# Mutating a minibinder against yeast Cdc53

The binder covers a mostly helical surface of cell division control protein 53 (Cdc53) from Saccharomyces cerevisiae, where hydrophobic side chains lie among acidic and basic ones. It is a 94-residue minibinder that faces this surface with its second and third helices.

Target sequence: GSNKRLTEDERIEKELNTERQIFLEACIVRIMKAKRNLPHTTLVNECIAQSHQRFNAKVSMVKRAIDSLIQKGYLQRGDDGESYAYLA

Starting binder: SSSSSLSLREIRRELRQARRDLRRSFRELSRAVADEVGRELSVEAEENLNSESINRGVLFVARLADSDRQERLFERLERNIARFFRVRRLLRAQ

Structure prediction before any mutation:
Amino acid sequence: GSNKRLTEDERIEKELNTERQIFLEACIVRIMKAKRNLPHTTLVNECIAQSHQRFNAKVSMVKRAIDSLIQKGYLQRGDDGESYAYLA
Amino acid sequence: SSSSSLSLREIRRELRQARRDLRRSFRELSRAVADEVGRELSVEAEENLNSESINRGVLFVARLADSDRQERLFERLERNIARFFRVRRLLRAQ
């Protein structure tokens, strides 16, 4: 059977969010590769600023992208809980 | 001239072109990165375009890209990713 349990609007929104997360993850990797270590707020603000020409990124979107990159092994949370380190 | 929306056939043709352009963008950037780092690179998205392979491919090249030329190629890659997803959404809306 079909897996269409979402309305078409919800499906379109989910696909947009997936696309946006791909771009945000790439943006975060590029920022962190250059900076190596950044506070959370600095990283979020830089990511929002760099992505604004494509879409208005929300803080929650950027946080999810950061968490995803930590799970993938691109970033590590700092010991203070308020910063991130790039894992080459 | 007509201002009608695209037909299903036109959307499918646009999707094929978007896929080709995206693969080319991945190949161009991965080769530019490979030349600079002096080793072969294999990017799954050059062969198979789904959200997961695109995400992995983008992160792989973003991690390695480091020159102004590679940044320009990366920006083109991002535009082609956006076009690919946009056309795919149009097809799914049919």
């Amino acid at each position: 059977g079909s897996n269409k349990r979402l309305t078409e609007d919800e499906r379109i929104e989910k696909e947009l969010n997936t696309e946006r997360q791909i771009f945000l993850e790439a943006c975060i990797v590029r920022i962190m590769k250059a900076k190596r270590n950044l506070p959370h707020t600095t990283l979020v603000n830089e990511c929002i600023a760099q992505s604004h020409q494509r879409f208005n990124a929300k803080v929650s979107m950027v946080k999810r992208a950061i968490d995803s990159l930590i799970q993938k092994g691109y970033l590590q949370r700092g010991d203070d809980g308020e910063s991130y380190a790039y894992l080459a | 001239s007509s201002s009608s929306s695209l037909s299903l056939r036109e959307i499918r043709r646009e999707l094929r072109q978007a896929r080709r352009d995206l693969r080319r963008s991945f190949r161009e950037l991965s080769r530019a990165v490979a030349d600079e780092v002096g080793r072969e690179l294999s990017v799954e998205a050059e062969e198979n375009l789904n959200s997961e392979s695109i995400n992995r491919g983008v992160l792989f090249v973003a991690r390695l890209a480091d020159s102004d030329r590679q940044e320009r190629l990366f920006e083109r890659l991002e535009r082609n990713i956006a076009r690919f997803f946009r056309v795919r959404r149009l097809l799914r809306a049919q």

All structures and changes in binding here come from computation, not measurement. Each trial mutates the current lead, initially the starting binder, and is compared with it. Mutations are always in the binder, and target residues are marked as such.

1. Assume Phe85Ile is introduced. Is binding predicted to drop? Yes, steeply. In the binder's third helix, Phe85 lies against the target's Glu19 and Ile22, but with isoleucine the binder cannot be placed reliably. Both side chains are hydrophobic, so the ring's reach or flat shape probably matters.

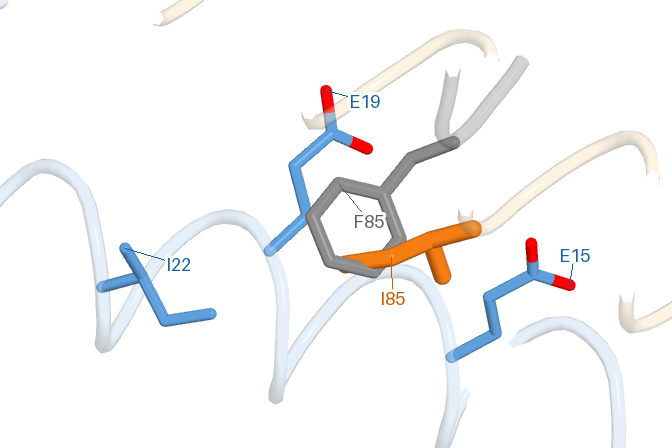
Phe85Ile beside target Glu15, Glu19 and Ile22, with the old side chain gray, the new one orange and target residues blue. Here and below, any dashes link polar atoms that lie close in one sampled model; the discussion ignores those that don't recur across predictions.

2. With Ala62Asp + Glu71Lys, would the binder be expected to hold on more firmly? No, far less firmly. Ala62, in the second helix, hydrogen-bonds through its backbone to target Lys33, and Glu71, in the third, forms a salt bridge with target Arg30. The variant has no dependable bound arrangement. Aspartate may crowd a tight spot, or lysine may repel Arg30; the pair cannot be separated.

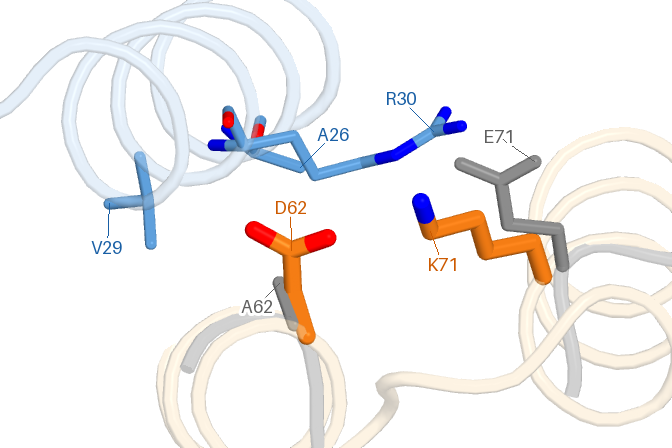
Ala62Asp + Glu71Lys overlaid on the earlier pose, with target Ala26, Val29 and Arg30.

3. Does Ala82Pro strengthen or weaken the predicted complex? It does neither. Ala82, in the third helix, rests on target Phe23, whereas proline only grazes target Glu19, and the Glu71 salt bridge disappears. Proline also tends to strain helices, so the structure leaves this tolerance unexplained. The lead keeps alanine.

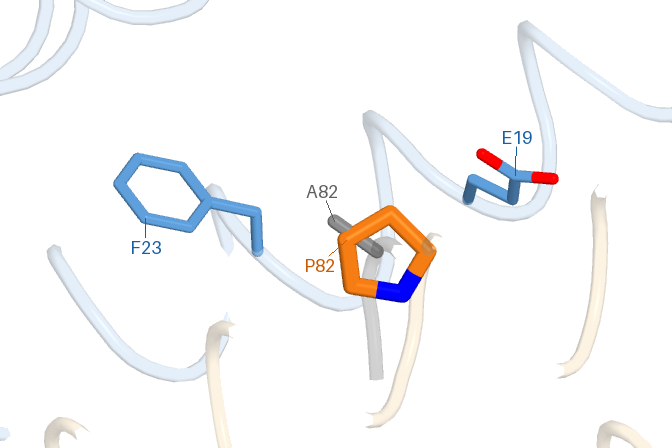
Ala82Pro with target Glu19 and Phe23.

4. Before Leu59Asn goes on the order sheet, is it predicted to hurt binding? Yes, badly. Leu59 reaches from the second helix to the target's Glu25, Leu69 and Tyr74. With asparagine, no convincing complex emerges. A short polar amide is probably a poor substitute against the leucine and aromatic ring of this patch.

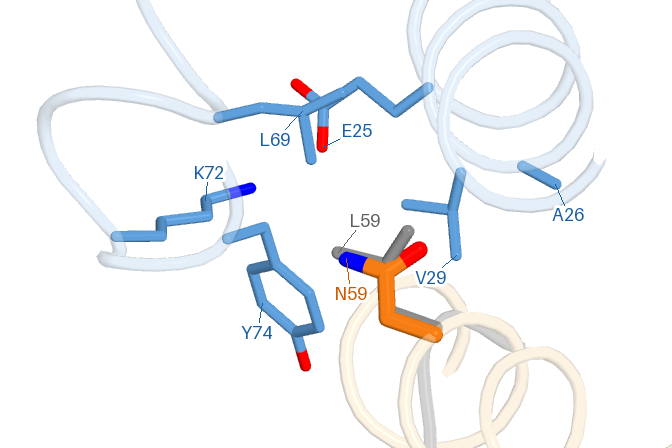
Leu59Asn overlaid on the earlier pose, with target Glu25, Leu69 and Tyr74.

5. Suppose Arg79Glu + Phe85Asn are introduced. Does predicted binding fall? Yes, sharply. Arg79, in the third helix, only brushes target Arg54, while Phe85 covers target Glu19 and Ile22. The variant's placement is uncertain. Given trial 1, losing the ring could be enough, so this says little about an acid at 79.

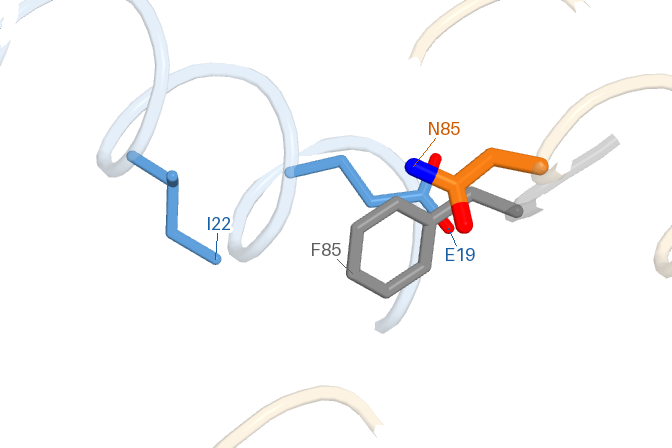
Phe85Asn with target Glu19 and Ile22.

6. Would Leu59Gln + Phe74Tyr give a firmer modelled grip? No, a much looser one. Leu59 gives up its hydrophobic patch to an amide, and Phe74, lying against target Ala26 and Arg30 from the third helix, gains a hydroxyl. No reliable pose results. Polarity at 59 is a plausible cause, but the tyrosine may contribute.

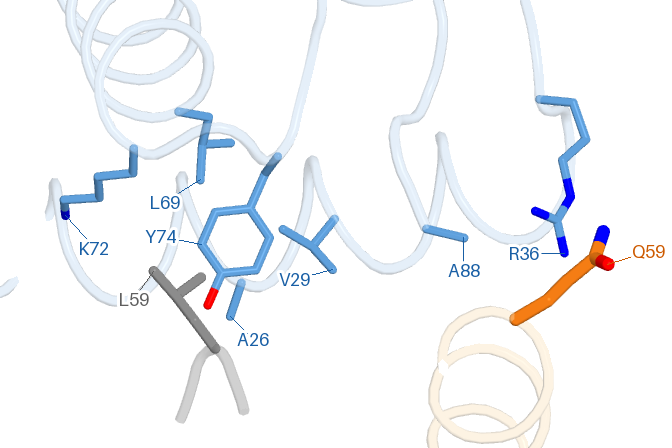
Leu59Gln overlaid on the earlier pose, with target Val29, Leu69 and Tyr74.

7. Is Glu46Ile + Asn55His predicted to strengthen or weaken the complex? To weaken it. Loop position 46 makes no lasting target contact with either residue. In the second helix, Asn55 touches target Ile22 and hydrogen-bonds to target Glu25 and Lys72. Histidine loses the Lys72 bond, while binder Val58 and Leu59 slip off target Ala26 and Leu69, respectively. The bulkier ring may displace the helix, though its effect is not isolated.

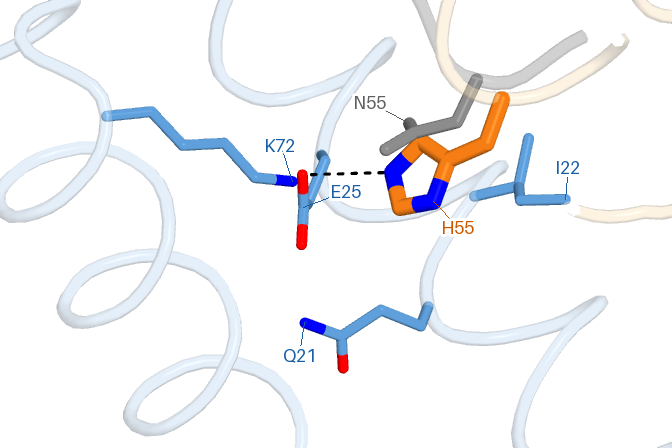
Asn55His with target Ile22, Glu25 and Lys72.

8. If I order Asp66Trp + Ala82Asn, should I expect binding to suffer? Yes, severely. Asp66 sits in a loop at the fringe of target Lys33, and Ala82 is close against target Phe23. The model cannot settle on a complex. Removing an acid near lysine or pushing an amide against an aromatic ring could each be responsible.

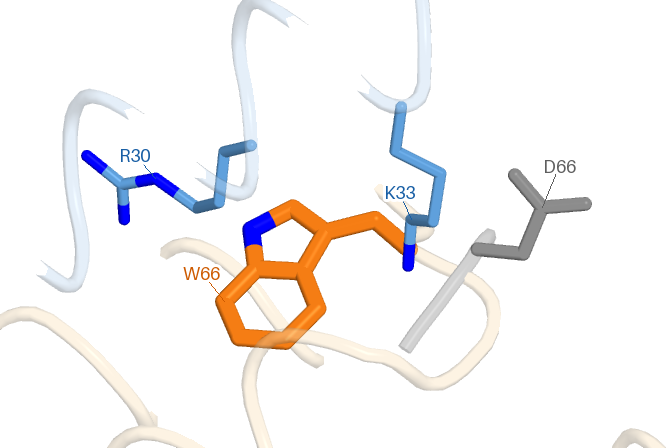
Asp66Trp with target Arg30 and Lys33.

9. Assume Ser51Asn is introduced. Is binding predicted to drop? No, it is predicted to rise. Ser51, in the second helix, only skims target Thr18 and Ile22, whereas the longer asparagine settles against Thr18. That closer fit may outweigh the loss of Val58's contact with target Ala26 and Glu71's salt bridge. This variant becomes the current lead.

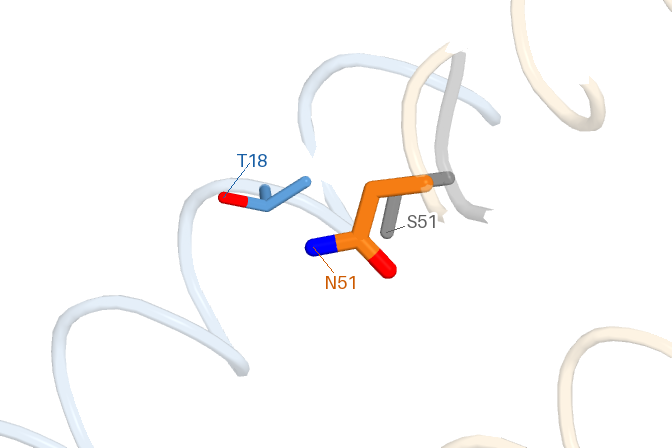
Ser51Asn with target Thr18.

10. With Arg63Trp, would the binder be expected to hold more tightly? No, far less tightly. Arg63, late in the second helix, lies along target Tyr74 and hydrogen-bonds to the backbone of target Leu87, while its own backbone bonds to target Lys33. Tryptophan leaves the pose unresolved. Its rigid rings probably cannot mimic a flexible chain with a polar tip.

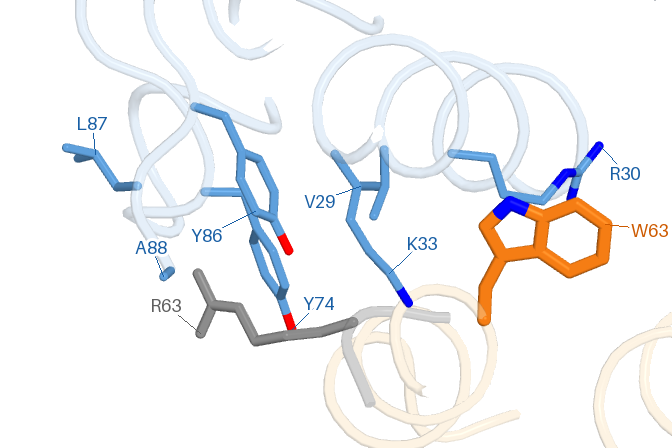
Arg63Trp overlaid on the earlier pose, with target Lys33, Tyr74 and Leu87.

11. Does Arg88Tyr strengthen or weaken the modelled complex? It weakens it greatly. Arg88, in the third helix, forms a salt bridge with target Glu15. Tyrosine still touches that glutamate but brings no positive charge, which suggests that contact alone is not enough on this acidic stretch.

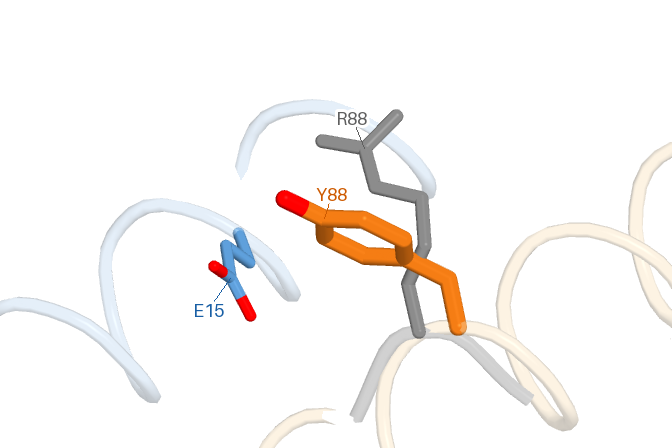
Arg88Tyr with target Glu15.

12. Before I order Leu59Ser, does the model say it hurts binding? Yes, heavily. Leucine's contacts with target Glu25, Leu69 and Tyr74 give way to a complex too uncertain to interpret. Serine is small and polar, and like asparagine it probably leaves the hydrophobic patch poorly covered.

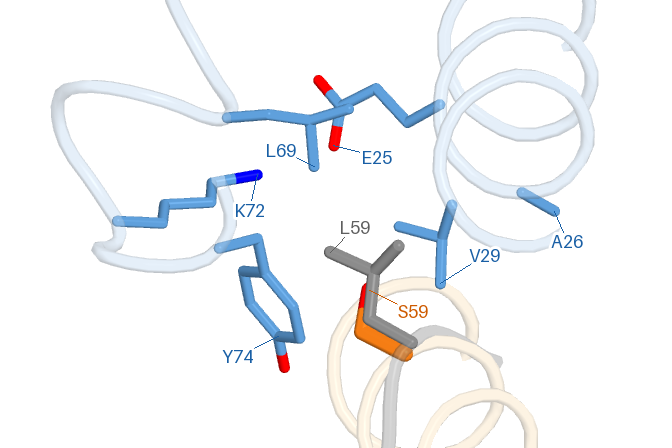
Leu59Ser overlaid on the earlier pose, with target Glu25, Leu69 and Tyr74.

13. Suppose Glu75Asp is introduced. Is binding predicted to decline? No, it stays about level. Glu75, in the third helix, has no persistent target partner, and aspartate just reaches target Arg30. Shortening a peripheral acid apparently changes little, and the mutation is not kept.

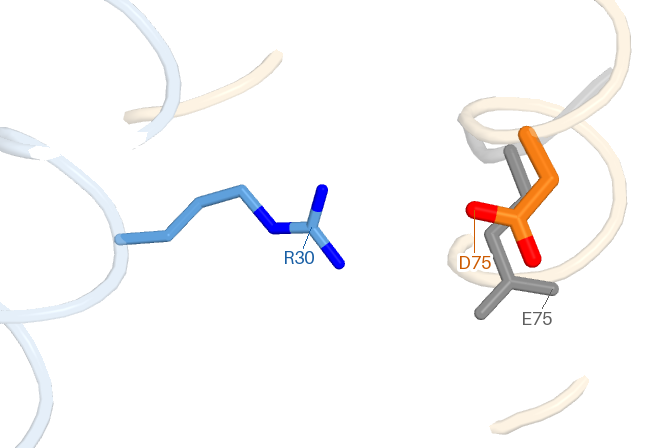
Glu75Asp with target Arg30.

14. Would Glu71Asn give a firmer predicted hold? Yes, it would. In the current lead Glu71 only brushes target Arg30, and asparagine does the same, so the contacts do not explain the gain. They do show that no salt bridge is being sacrificed. Asn71 joins Asn51 in the current lead.

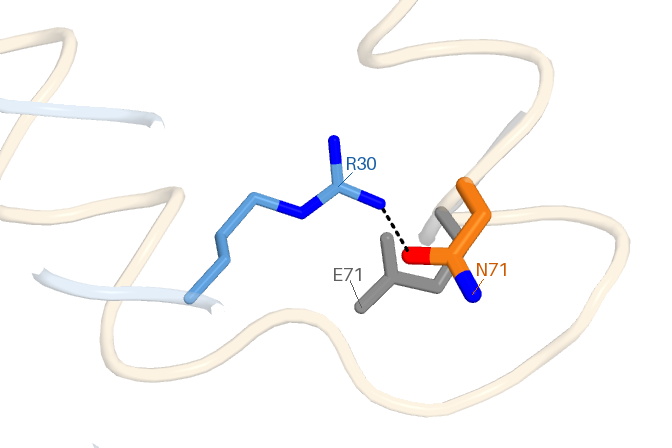
Glu71Asn with target Arg30.

15. Does Arg63Val + Phe85Lys strengthen or weaken the computed complex? It weakens it drastically, leaving no trustworthy pose. Valine lacks the length and polar tip with which Arg63 reaches target Tyr74 and Leu87. Lysine replaces the ring that now covers target Thr18, Glu19 and Ile22. Both positions have proved sensitive alone, so either could be responsible.

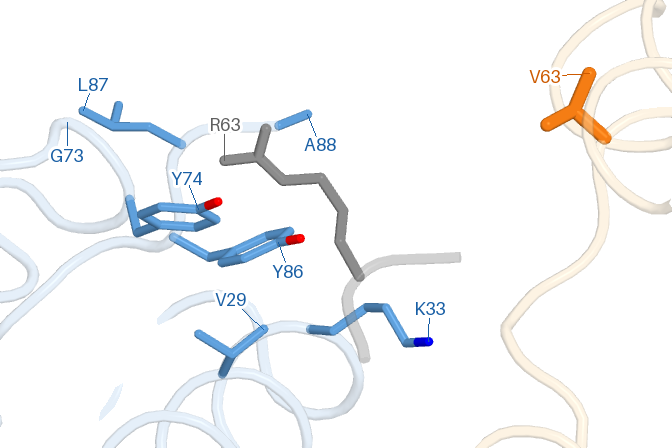
Arg63Val overlaid on the earlier pose, with target Lys33, Tyr74 and Leu87.

16. If Ile81Ala goes on the order sheet, is binding predicted to suffer? No, it is essentially unchanged. Alanine still meets target Phe23 from the third helix, and binder Phe85 now touches that ring too. Binder Arg88 switches its salt bridge from target Glu15 to Glu19, which binder Arg89 also leans against, while binder Ile54 leaves target Ile22. These shifts may offset one another. The lead retains Ile81.

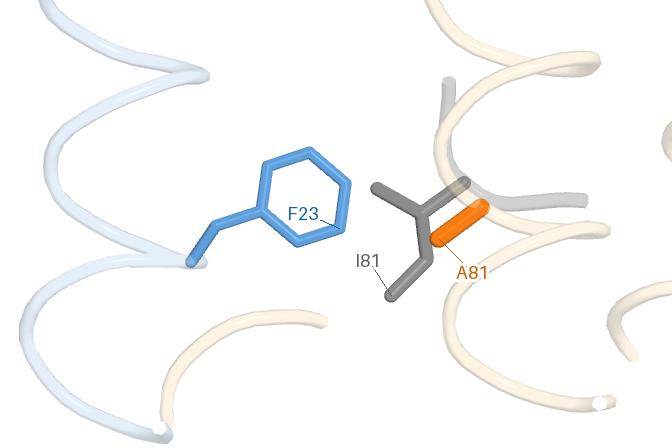
Ile81Ala with target Phe23.

17. Assume Glu75Asp is introduced again, now alongside Asn71. Is binding predicted to drop? No, it holds roughly steady. Glu75 is at the fringe of target Arg54, while aspartate forms a salt bridge with target Arg30. An exposed ion pair may gain little over contact with water. The lead is unchanged.

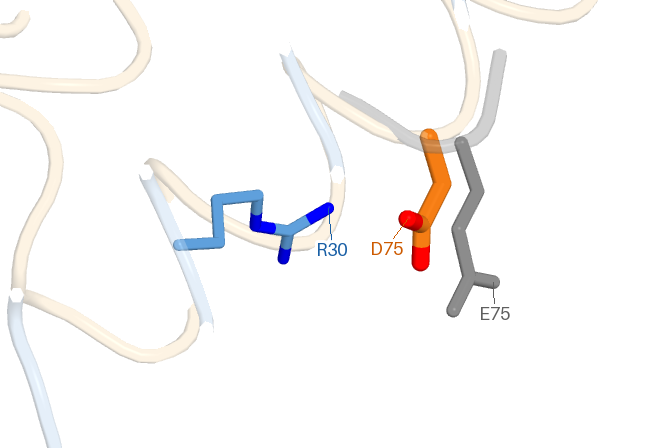
Glu75Asp with target Arg30.

18. With Leu59Ile + Arg79Asp, would the binder be expected to hold on more firmly? Yes, more firmly. Isoleucine stays hydrophobic and keeps target Glu25 and Tyr74, though it loses Leu69, and binder Phe74 leaves target Ala26. Aspartate replaces a positive charge near target Arg54 with a salt bridge to it. That is an appealing explanation, but neither mutation is tested alone. Both enter the current lead.

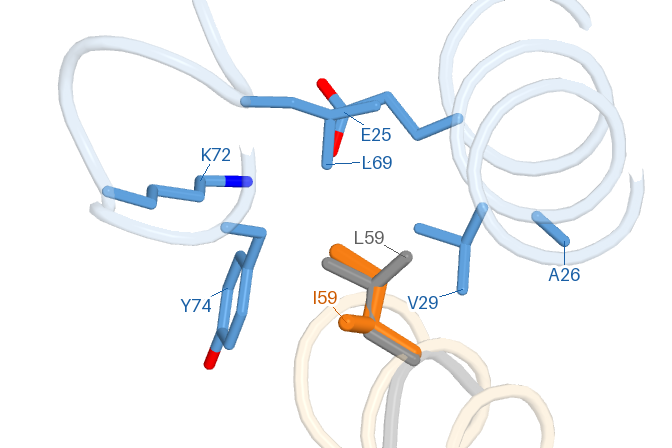
Leu59Ile with target Glu25, Leu69 and Tyr74.

19. Does Arg63Glu strengthen or weaken the predicted complex? It weakens it. Glutamate preserves the contact with target Tyr74 and the hydrogen bonds to target Lys33 and Tyr86, but loses the bond to target Leu87's backbone. A flexible polar chain seems to preserve the pose better than tryptophan does, yet glutamate cannot donate hydrogen bonds as arginine can. Arg63 stays.

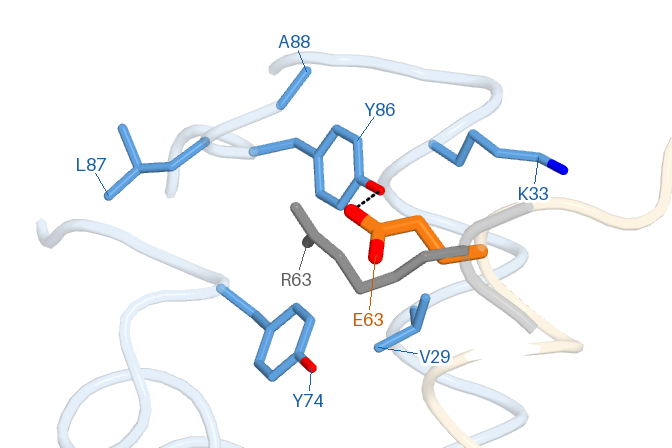
Arg63Glu with target Lys33, Tyr74, Tyr86 and Leu87.

The best design overall comes from trial 18 and carries Ser51Asn + Leu59Ile + Glu71Asn + Arg79Asp. It is predicted to bind far better than the starting binder, with a confidently modelled interface.

Final binder: SSSSSLSLREIRRELRQARRDLRRSFRELSRAVADEVGRELSVEAEENLNNESINRGVIFVARLADSDRQNRLFERLEDNIARFFRVRRLLRAQ

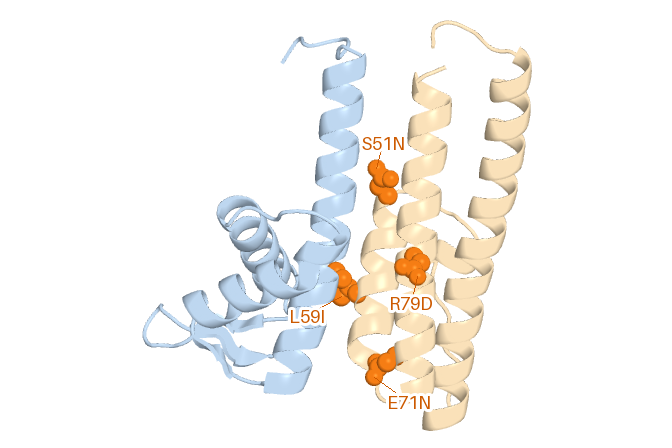
The final complex, with the target pale blue, the binder pale orange and side chains that differ from the start as orange spheres.

What does this target want from a binder? The predictions favor an aromatic ring at binder position 85, over target Glu19 and Ile22, and a sizeable hydrophobic side chain at 59, against target Glu25 and Tyr74. They favor arginine at 63, reaching target Tyr74, Tyr86 and Leu87, and asparagine at 51, against target Thr18. Asn55, bonding to target Glu25 and Lys72, also looks worth keeping.

The favored charges complement the target's. Binder Arg88, Arg89 and Arg92 pair with the acidic Glu15 and Glu19, while binder Asp66 and Asp79 pair with the basic Lys33 and Arg54, although only Arg88 is tested alone. At 71, neutral asparagine is preferred to glutamate, and in the final model it hydrogen-bonds to target Arg30.

Positions 75, 81 and 82 tolerate some change without predicted gain. The predictions argue against polar residues at 59, losing the ring at 85, and replacing arginine at 63 or 88.